# Fitting a helical minibinder to an Rrf2 family regulator

A tryptophan, with its broad aromatic ring, sits amid the basic and polar side chains of this binding site. The target is an Rrf2 family transcriptional regulator from a Lentisphaerota bacterium.

Target sequence: MKISTKGRYGLRVLLDVALHEDDGVVSLRDISRRQAISQKYLWQVVTPLKAAGLLRAVRGTQGGYALARAPADISLHDIVKILEGADSIVDCVGSPDACERSVDCVARGAWLQIEEQLDSALKAVTLKSLVEKQRDFESRCSPTYMI

Starting minibinder, 65 residues: SIEEMEDRSIAISNEIQDAAIEKYAGDPERRAAALAAITRQMNKVFDFFERLRALENGEDPEDDQ

Folding the sequences together gives this model.
């Protein structure tokens, strides 16, 4: 499993919305400014997050967004699977046709076990935990009033 | 302002996208196609506003002296 630019930006979008939605409308323009990502690219990132039910548009707000689930119910695994797809990290093992000749079930089993461990690690990290870490970092590095 | 018009276009496009998500909730292939079409339109919308901002700022892409 690899994390592309879209996957990294998806995490940053969700984190930005989670950090700022209590302070008012979080528009695409606001996210673009804070994260230094063009609105054009943000649209491509936001689209799958809305389709998967992680993000929602808020009506009557010129392009505002909110989380569609509580941050505790959004794992890093959810984000990666939505934005990178459900493909395994071992592509040749994931295709029965590609592995027909090798019949090396031991090697395939080992890679599947590694994938399960990575999936479990990704599931253990929630958006809530990342929000808490970000808020803790900001409180140590800048006075709240100054931000 | 140009920013307000762009924000309004984004809000309208979100409503269109929400409708497509609901309409094709049980049909992932058709939903993906509809969302891709909406994104192609949004790419044109973002390009339009980028060009409009350039003209307002005194950049003239047609100055081919």
């Amino acid at each position: 499993m690899k994390i592309s630019t879209k996957g990294r930006y998806g995490l940053r979008v969700l984190l930005d919305v989670a950090l700022h939605e209590d302070d008012g409308v979080v528009s695409l323009r606001d996210i673009s400014r804070r994260q230094a990502i063009s609105q054009k690219y943000l649209w491509q990132v936001v689209t799958p997050l809305k389709a998967a039910g992680l993000l929602r548009a808020v009506r009557g707000t010129q392009g505002g967004y909110a989380l569609a689930r509580a941050p505790a119910d959004i794992s890093l695994h959810d984000i990666v699977k939505i934005l990178e797809g459900a493909d395994s990290i071992v592509d040749c093992v994931g295709s029965p046709d590609a592995c027909e000749r090798s019949v090396d079930c031991v090697a395939r089993g080992a890679w599947l076990q590694i994938e399960e461990q990575l999936d479990s690690a990704l599931k253990a990290v929630t958006l809530k935990s990342l929000v808490e870490k970000q808020r803790d970092f900001e409180s140590r590095c800048s006075p709240t009033y100054m931000i | 302002s140009i920013e307000e018009m762009e924000d309004r276009s984004i809000a309208i496009s979100n409503e269109i996208q929400d409708a497509a998500i609901e309409k094709y909730a049980g049909d992932p292939e058709r939903r993906a196609a509809a969302l891709a079409a909406i994104t192609r339109q949004m790419n044109k919308v973002f390009d339009f506003f980028e060009r409009l901002r350039a003209l307002e700022n005194g950049e003239d892409p047609e100055d081919d002296q």

All structures and effects here come from a model's prediction and assessment of the interface, and none was measured.

Binder helices 1 and 2 both met that tryptophan, target W43. Each mutant was compared with the parent sequence, meaning the best design up to that point. Substitutions always refer to the binder.

## 1. A11R and N14D

In helix 1, A11 touched target Q62, while N14 lay against target W43, A57 and Y65 and hydrogen-bonded to K50 and Y65. Predicted affinity was lower for the double mutant. It had no reliable pose, so the effects of added bulk and altered charge could not be separated.

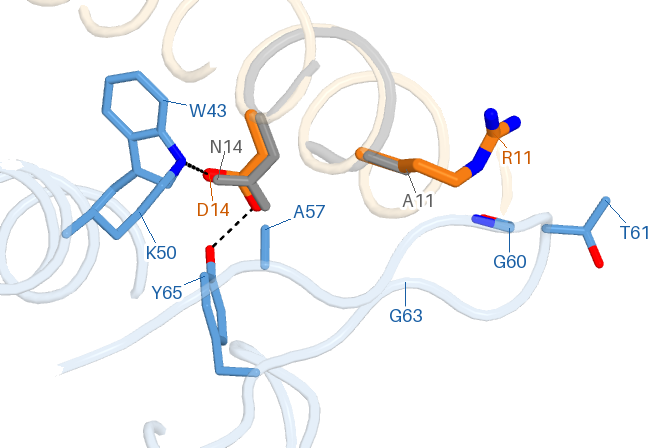
N14D and A11R near target W43, K50, T61 and Y65, with old side chains gray, new ones orange and target residues blue. Dashes in these pictures mark polar contacts in a single prediction; the discussion ignores those that don't recur across predictions.

## 2. E3D and I38M

E3, early in helix 1, rested against target R29 and made a backbone hydrogen bond with it; I38 in helix 2 only grazed target W43. Together the substitutions were predicted to boost binding, and both entered the parent sequence.

D3 kept the old contacts and added a salt bridge to R29. M38 remained peripheral, and binder T39 lost its hydrogen bond to W43. The shorter acid may suit the arginine, though neither substitution was tested alone.

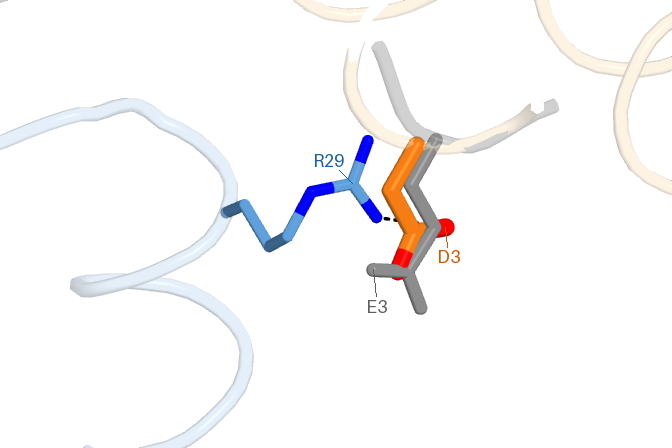
E3D beside target R29.

## 3. E6P and L35F

E6 in helix 1 formed a salt bridge with target R29 and a hydrogen bond with Q39, and L35 in helix 2 touched target T47. This pair was predicted to destabilize the complex severely. No dependable pose emerged. Proline removes the charge and tends to break helices, while phenylalanine may have been too bulky.

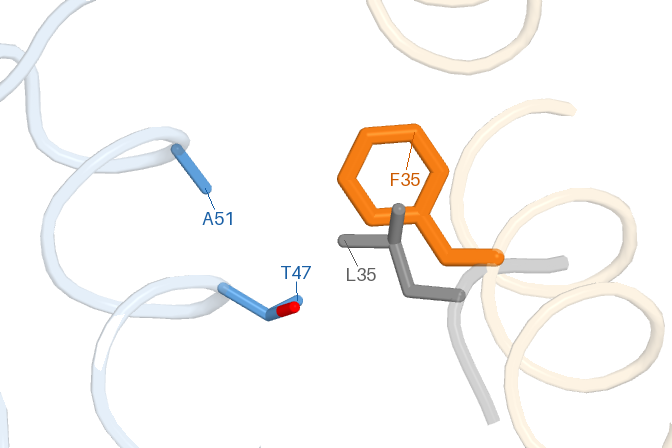
L35F near target T47 and A51.

## 4. Q17I and F46Q

Q17 in helix 1 touched target W43 and hydrogen-bonded to T47 and K50. F46 in helix 2 covered target Q39, K40 and W43. The mutant had lower predicted affinity and could not be placed with confidence. Losing either the amide's hydrogen bonds or the aromatic packing could account for this.

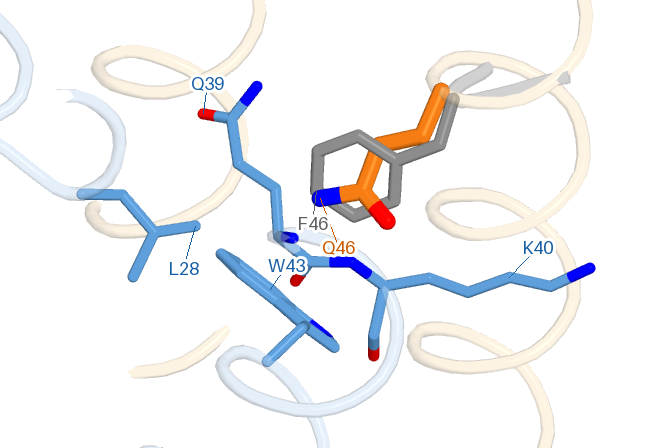
F46Q laid onto the earlier design's pose, near target L28, Q39, K40 and W43.

## 5. N14Q

This substitution added one methylene to the amide side chain nestled among target W43, K50, A57 and Y65. Predicted affinity fell sharply. The new pose was uncertain, but because the functional group was unchanged, side-chain length probably matters here.

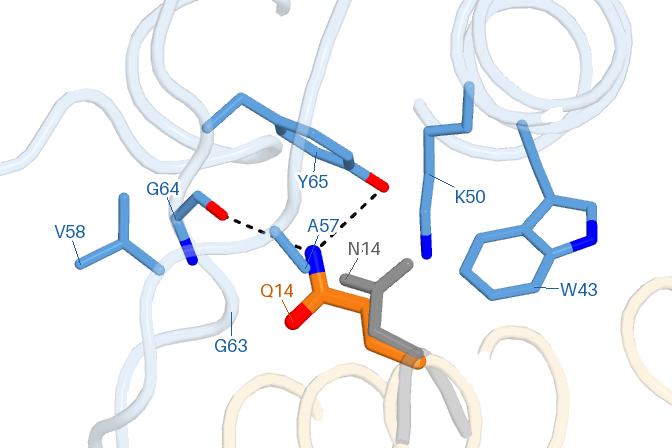
N14Q among target W43, K50, A57 and Y65.

## 6. N14Q and Q17E

Binder N14 and Q17, a helical turn apart, both hydrogen-bonded to target K50. Replacing them together was predicted to diminish binding. With no trustworthy pose, a disturbed arrangement around that lysine is only a possible explanation.

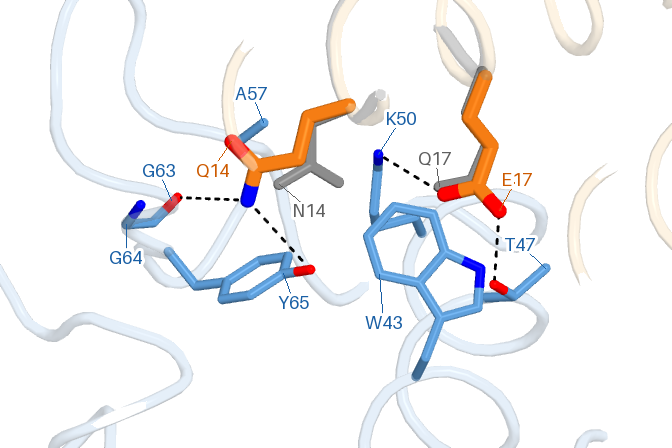
N14Q and Q17E near target W43, T47, K50 and Y65.

## 7. R31Q

R31 in helix 2 made only glancing contact with target A51. Glutamine was predicted to stabilize the complex and was carried forward. Q31 was just as marginal, so the contacts do not explain the gain. Removing a positive charge may help against a site rich in lysine and arginine.

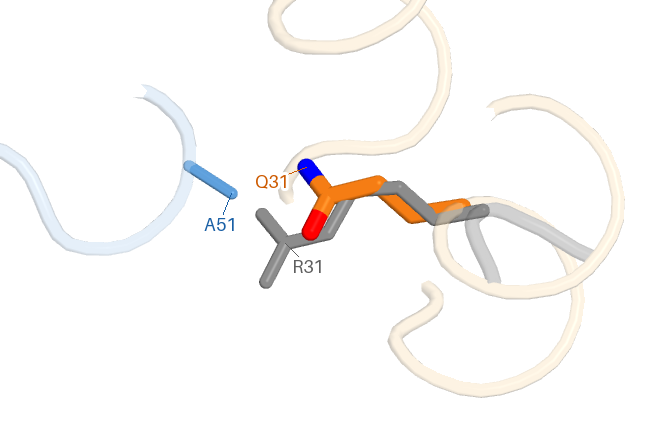
R31Q beside target A51.

## 8. N14Q and Q17E

The same pair was applied to the parent sequence now carrying Q31, in which N14 still bonded to target K50 and Y65, and Q17 to target T47 and K50. Predicted affinity was far lower, and the binding geometry was unresolved. The change in helix 2 evidently did not make this pair tolerable.

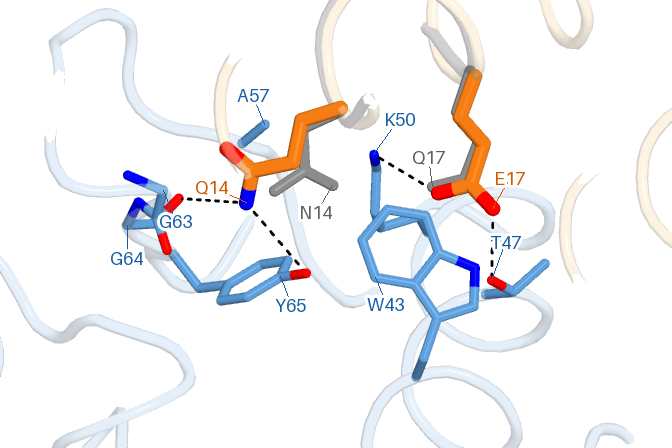
N14Q and Q17E with target W43, T47, K50 and Y65.

## 9. A11E and I21V

In helix 1, A11 now touched target loop residue T61, and I21 leaned on target K50 and A51. The substitutions were predicted to diminish binding greatly, and no convincing pose was found. Glutamate might crowd the loop, or valine might leave a packing gap.

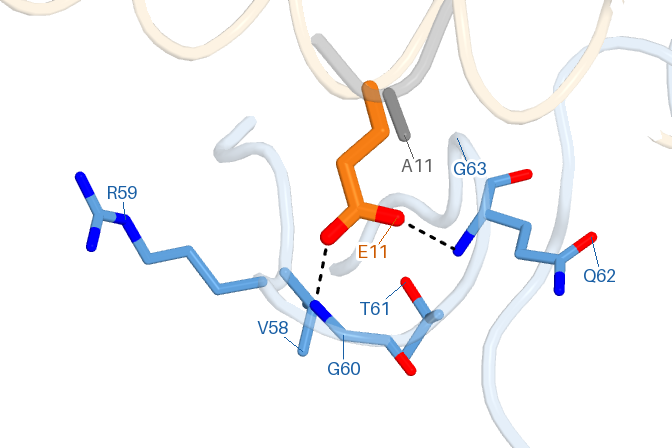
A11E beside target residues V58 through G63.

## 10. Q17E

Here Q17, which lay against target T47 and K50 and hydrogen-bonded to both, was changed alone. Predicted affinity dropped.

E17 kept a hydrogen bond to T47, touched target W43 and formed a salt bridge with K50, while binder A11 lost contact with target T61. The ion pair may not have repaid the cost of taking a charged group partly out of water.

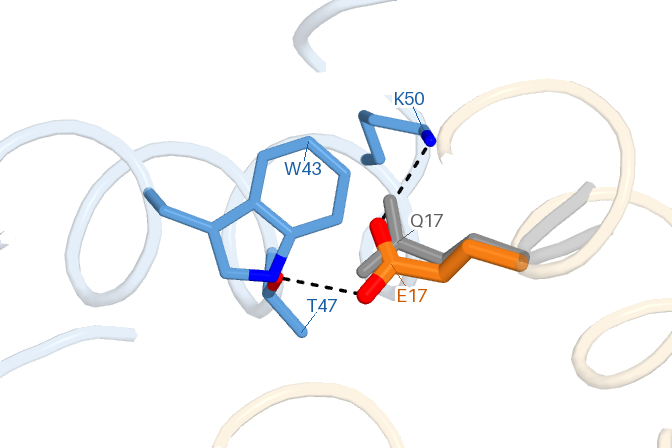
Q17E among target W43, T47 and K50.

## 11. N14E and F46Y

N14 hydrogen-bonded to target K50 and Y65, and F46 fitted against target L28, Q39, K40 and W43. The complex was predicted to be much less stable, with no clear placement of the binder. Glutamate shares glutamine's extra length and tyrosine adds a hydroxyl to a packed ring, so either could have been responsible.

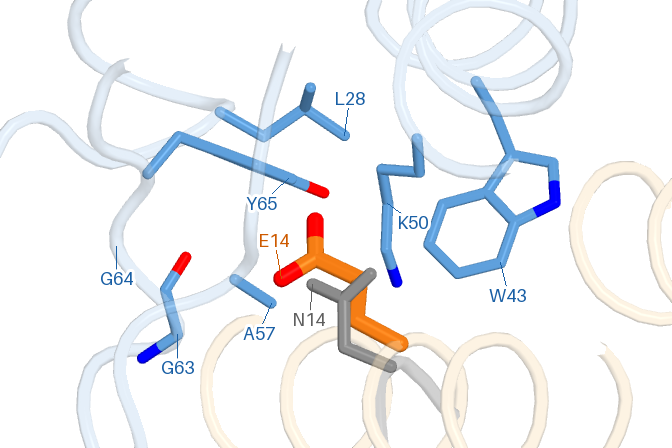
N14E laid onto the earlier design's pose, near target W43, K50, A57 and Y65.

## 12. A19E

A19 in helix 1 had no persistent contact with the target. Predicted affinity was much higher with glutamate, which joined the parent sequence.

E19 had no lasting partner on the target either, so direct contacts offer no explanation. A more negative binder may complement the basic site, or the substitution may support the binder's own fold.

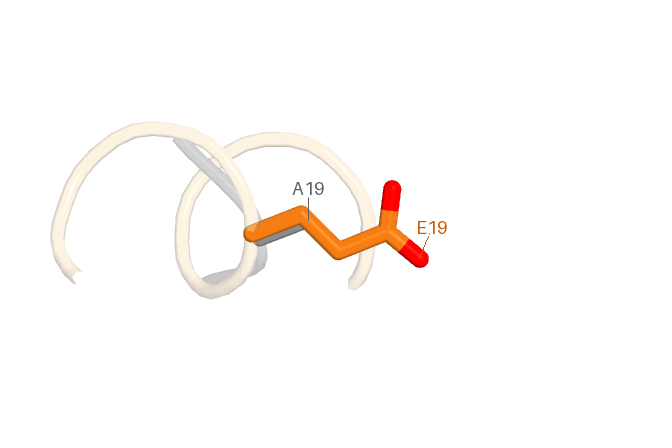
A19E, with no target residue close enough to be drawn.

## 13. Q17E

With E19 in place, binder Q17 still hydrogen-bonded to target T47 and K50. Converting it to the acid was predicted to destabilize the complex strongly. E17 again bonded to T47, touched target W43 and paired with K50. A neutral amide, able both to donate and to accept hydrogen bonds, seems better suited to this spot.

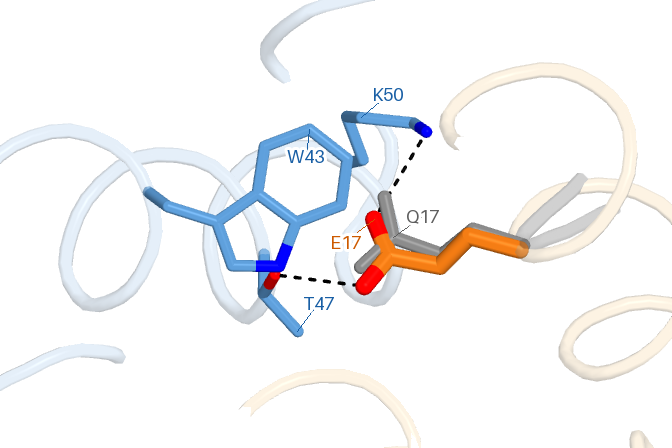
Q17E beside target W43, T47 and K50.

## 14. N43S

Binder N43 in helix 2 rested against target K40. Serine lowered predicted affinity. It made a hydrogen bond to K40 in place of the packing, perhaps a poor exchange because water competes readily for a lysine's charged tip.

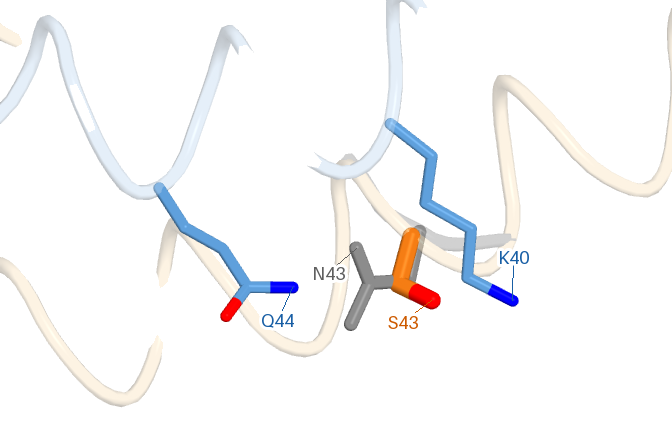
N43S near target K40 and Q44.

## 15. N14Q

In the current parent sequence, N14 had a backbone hydrogen bond with target K50 on top of its earlier contacts. Glutamine was predicted to diminish binding substantially.

Q14 still touched target W43, A57 and Y65 and bonded to Y65, but it gave up K50 for the backbone of target G63 and G64. Binder Q17 also shifted its packing from target T47 to W43. The longer side chain apparently carried its amide away from the favored position.

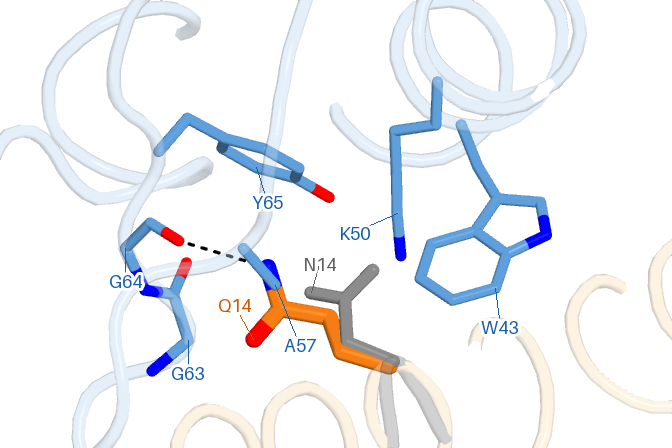
N14Q with target W43, K50, G63, G64 and Y65.

## 16. I21L

Binder I21 sat against target K50 and A51. Its isomer leucine gave lower predicted affinity. L21 reached the same residues, but binder N14 lost its backbone hydrogen bond with K50, and Q17 its packing against target T47. The different branching may have nudged these neighbors out of place.

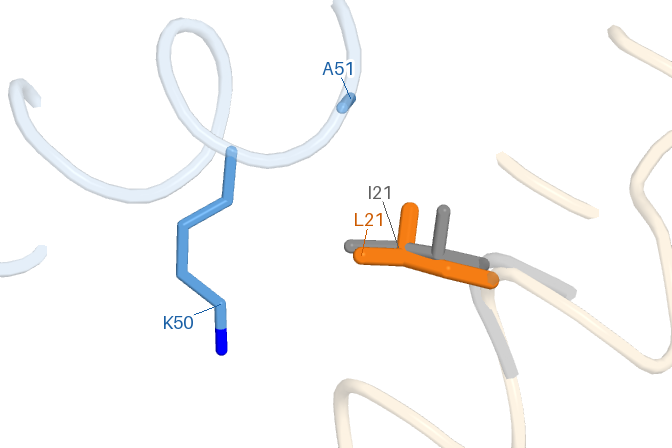
I21L beside target K50 and A51.

## 17. D7N

D7 in helix 1 formed a salt bridge with target R29. A large loss of predicted affinity followed its replacement. N7 touched target Q62 instead, and binder D3 lost its backbone hydrogen bond with R29. Since asparagine is close to aspartate in size, the charge was probably what mattered.

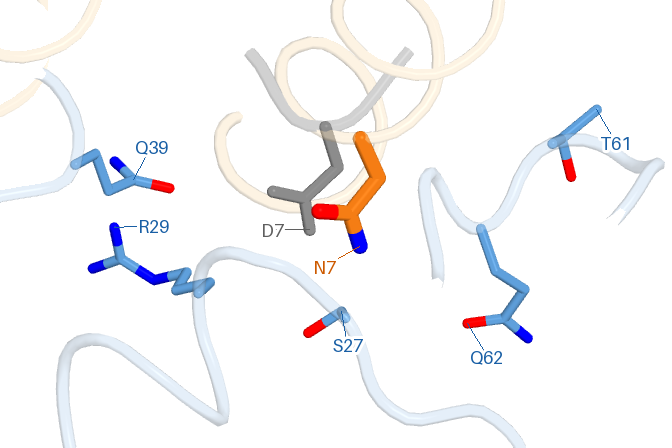
D7N near target R29, Q39, T61 and Q62.

## 18. R53V

R53 in helix 2 held its positive charge close to that of target R29. Valine was predicted to destabilize the complex greatly.

V53 removed the apparent repulsion and made no consistent target contact, which leaves the loss unexplained. Arginine might help organize the binder's acidic side chains, and valine is also a relatively poor helix former.

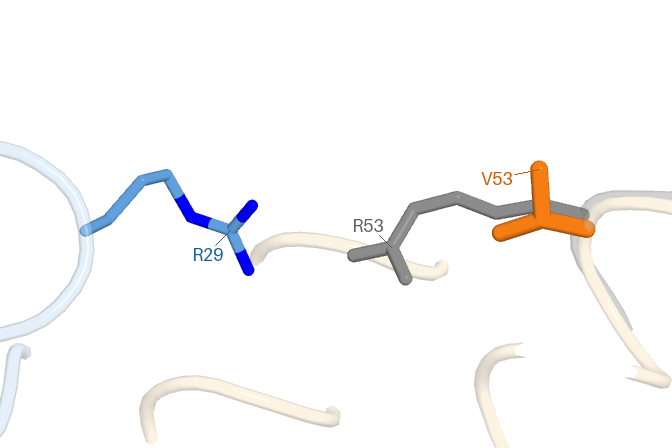
R53V near target R29.

## The resulting design

The best design was mutant 12, which carried E3D, A19E, R31Q and I38M. Its modelled interface was confident, and its predicted affinity was far higher than that of the starting design.

Final sequence: SIDEMEDRSIAISNEIQDEAIEKYAGDPERQAAALAAMTRQMNKVFDFFERLRALENGEDPEDDQ

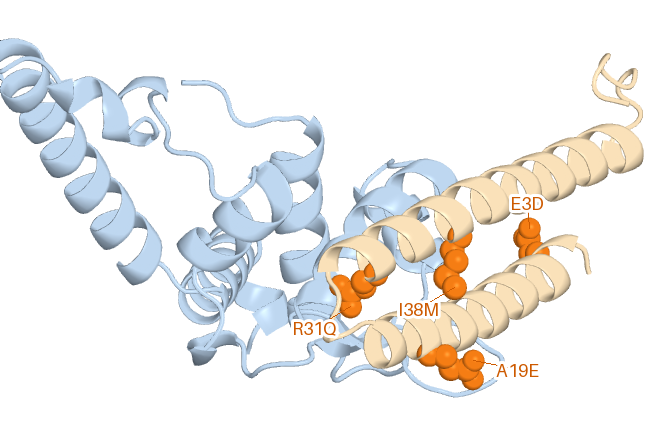
The whole final complex, with the target pale blue, the binder pale orange and side chains that differ from the start as orange spheres.

## What this target wants from a binder

The predictions favor neutral amides at the center: asparagine at binder position 14, against target W43, K50, A57 and Y65, and glutamine at 17, bonded to target T47 and K50. Around them, the favored design packs I21 against target K50 and A51, and M42 and F46 against target W43, although M42 was never varied and F46 never alone.

Acids meet the target's basic residues: binder D3, E6 and D7 at R29, binder D18 at K50, and binder D47 at K40. Of these, D7 has the most direct support. Outside the main contacts, the predictions favor glutamate at 19 and glutamine at 31, both of which make the binder more negative.

They disfavor lengthening residue 14, making 17 acidic, neutralizing 7, and placing leucine at 21, serine at 43 or valine at 53. An added salt bridge or a removed repulsion was not enough by itself to raise predicted affinity.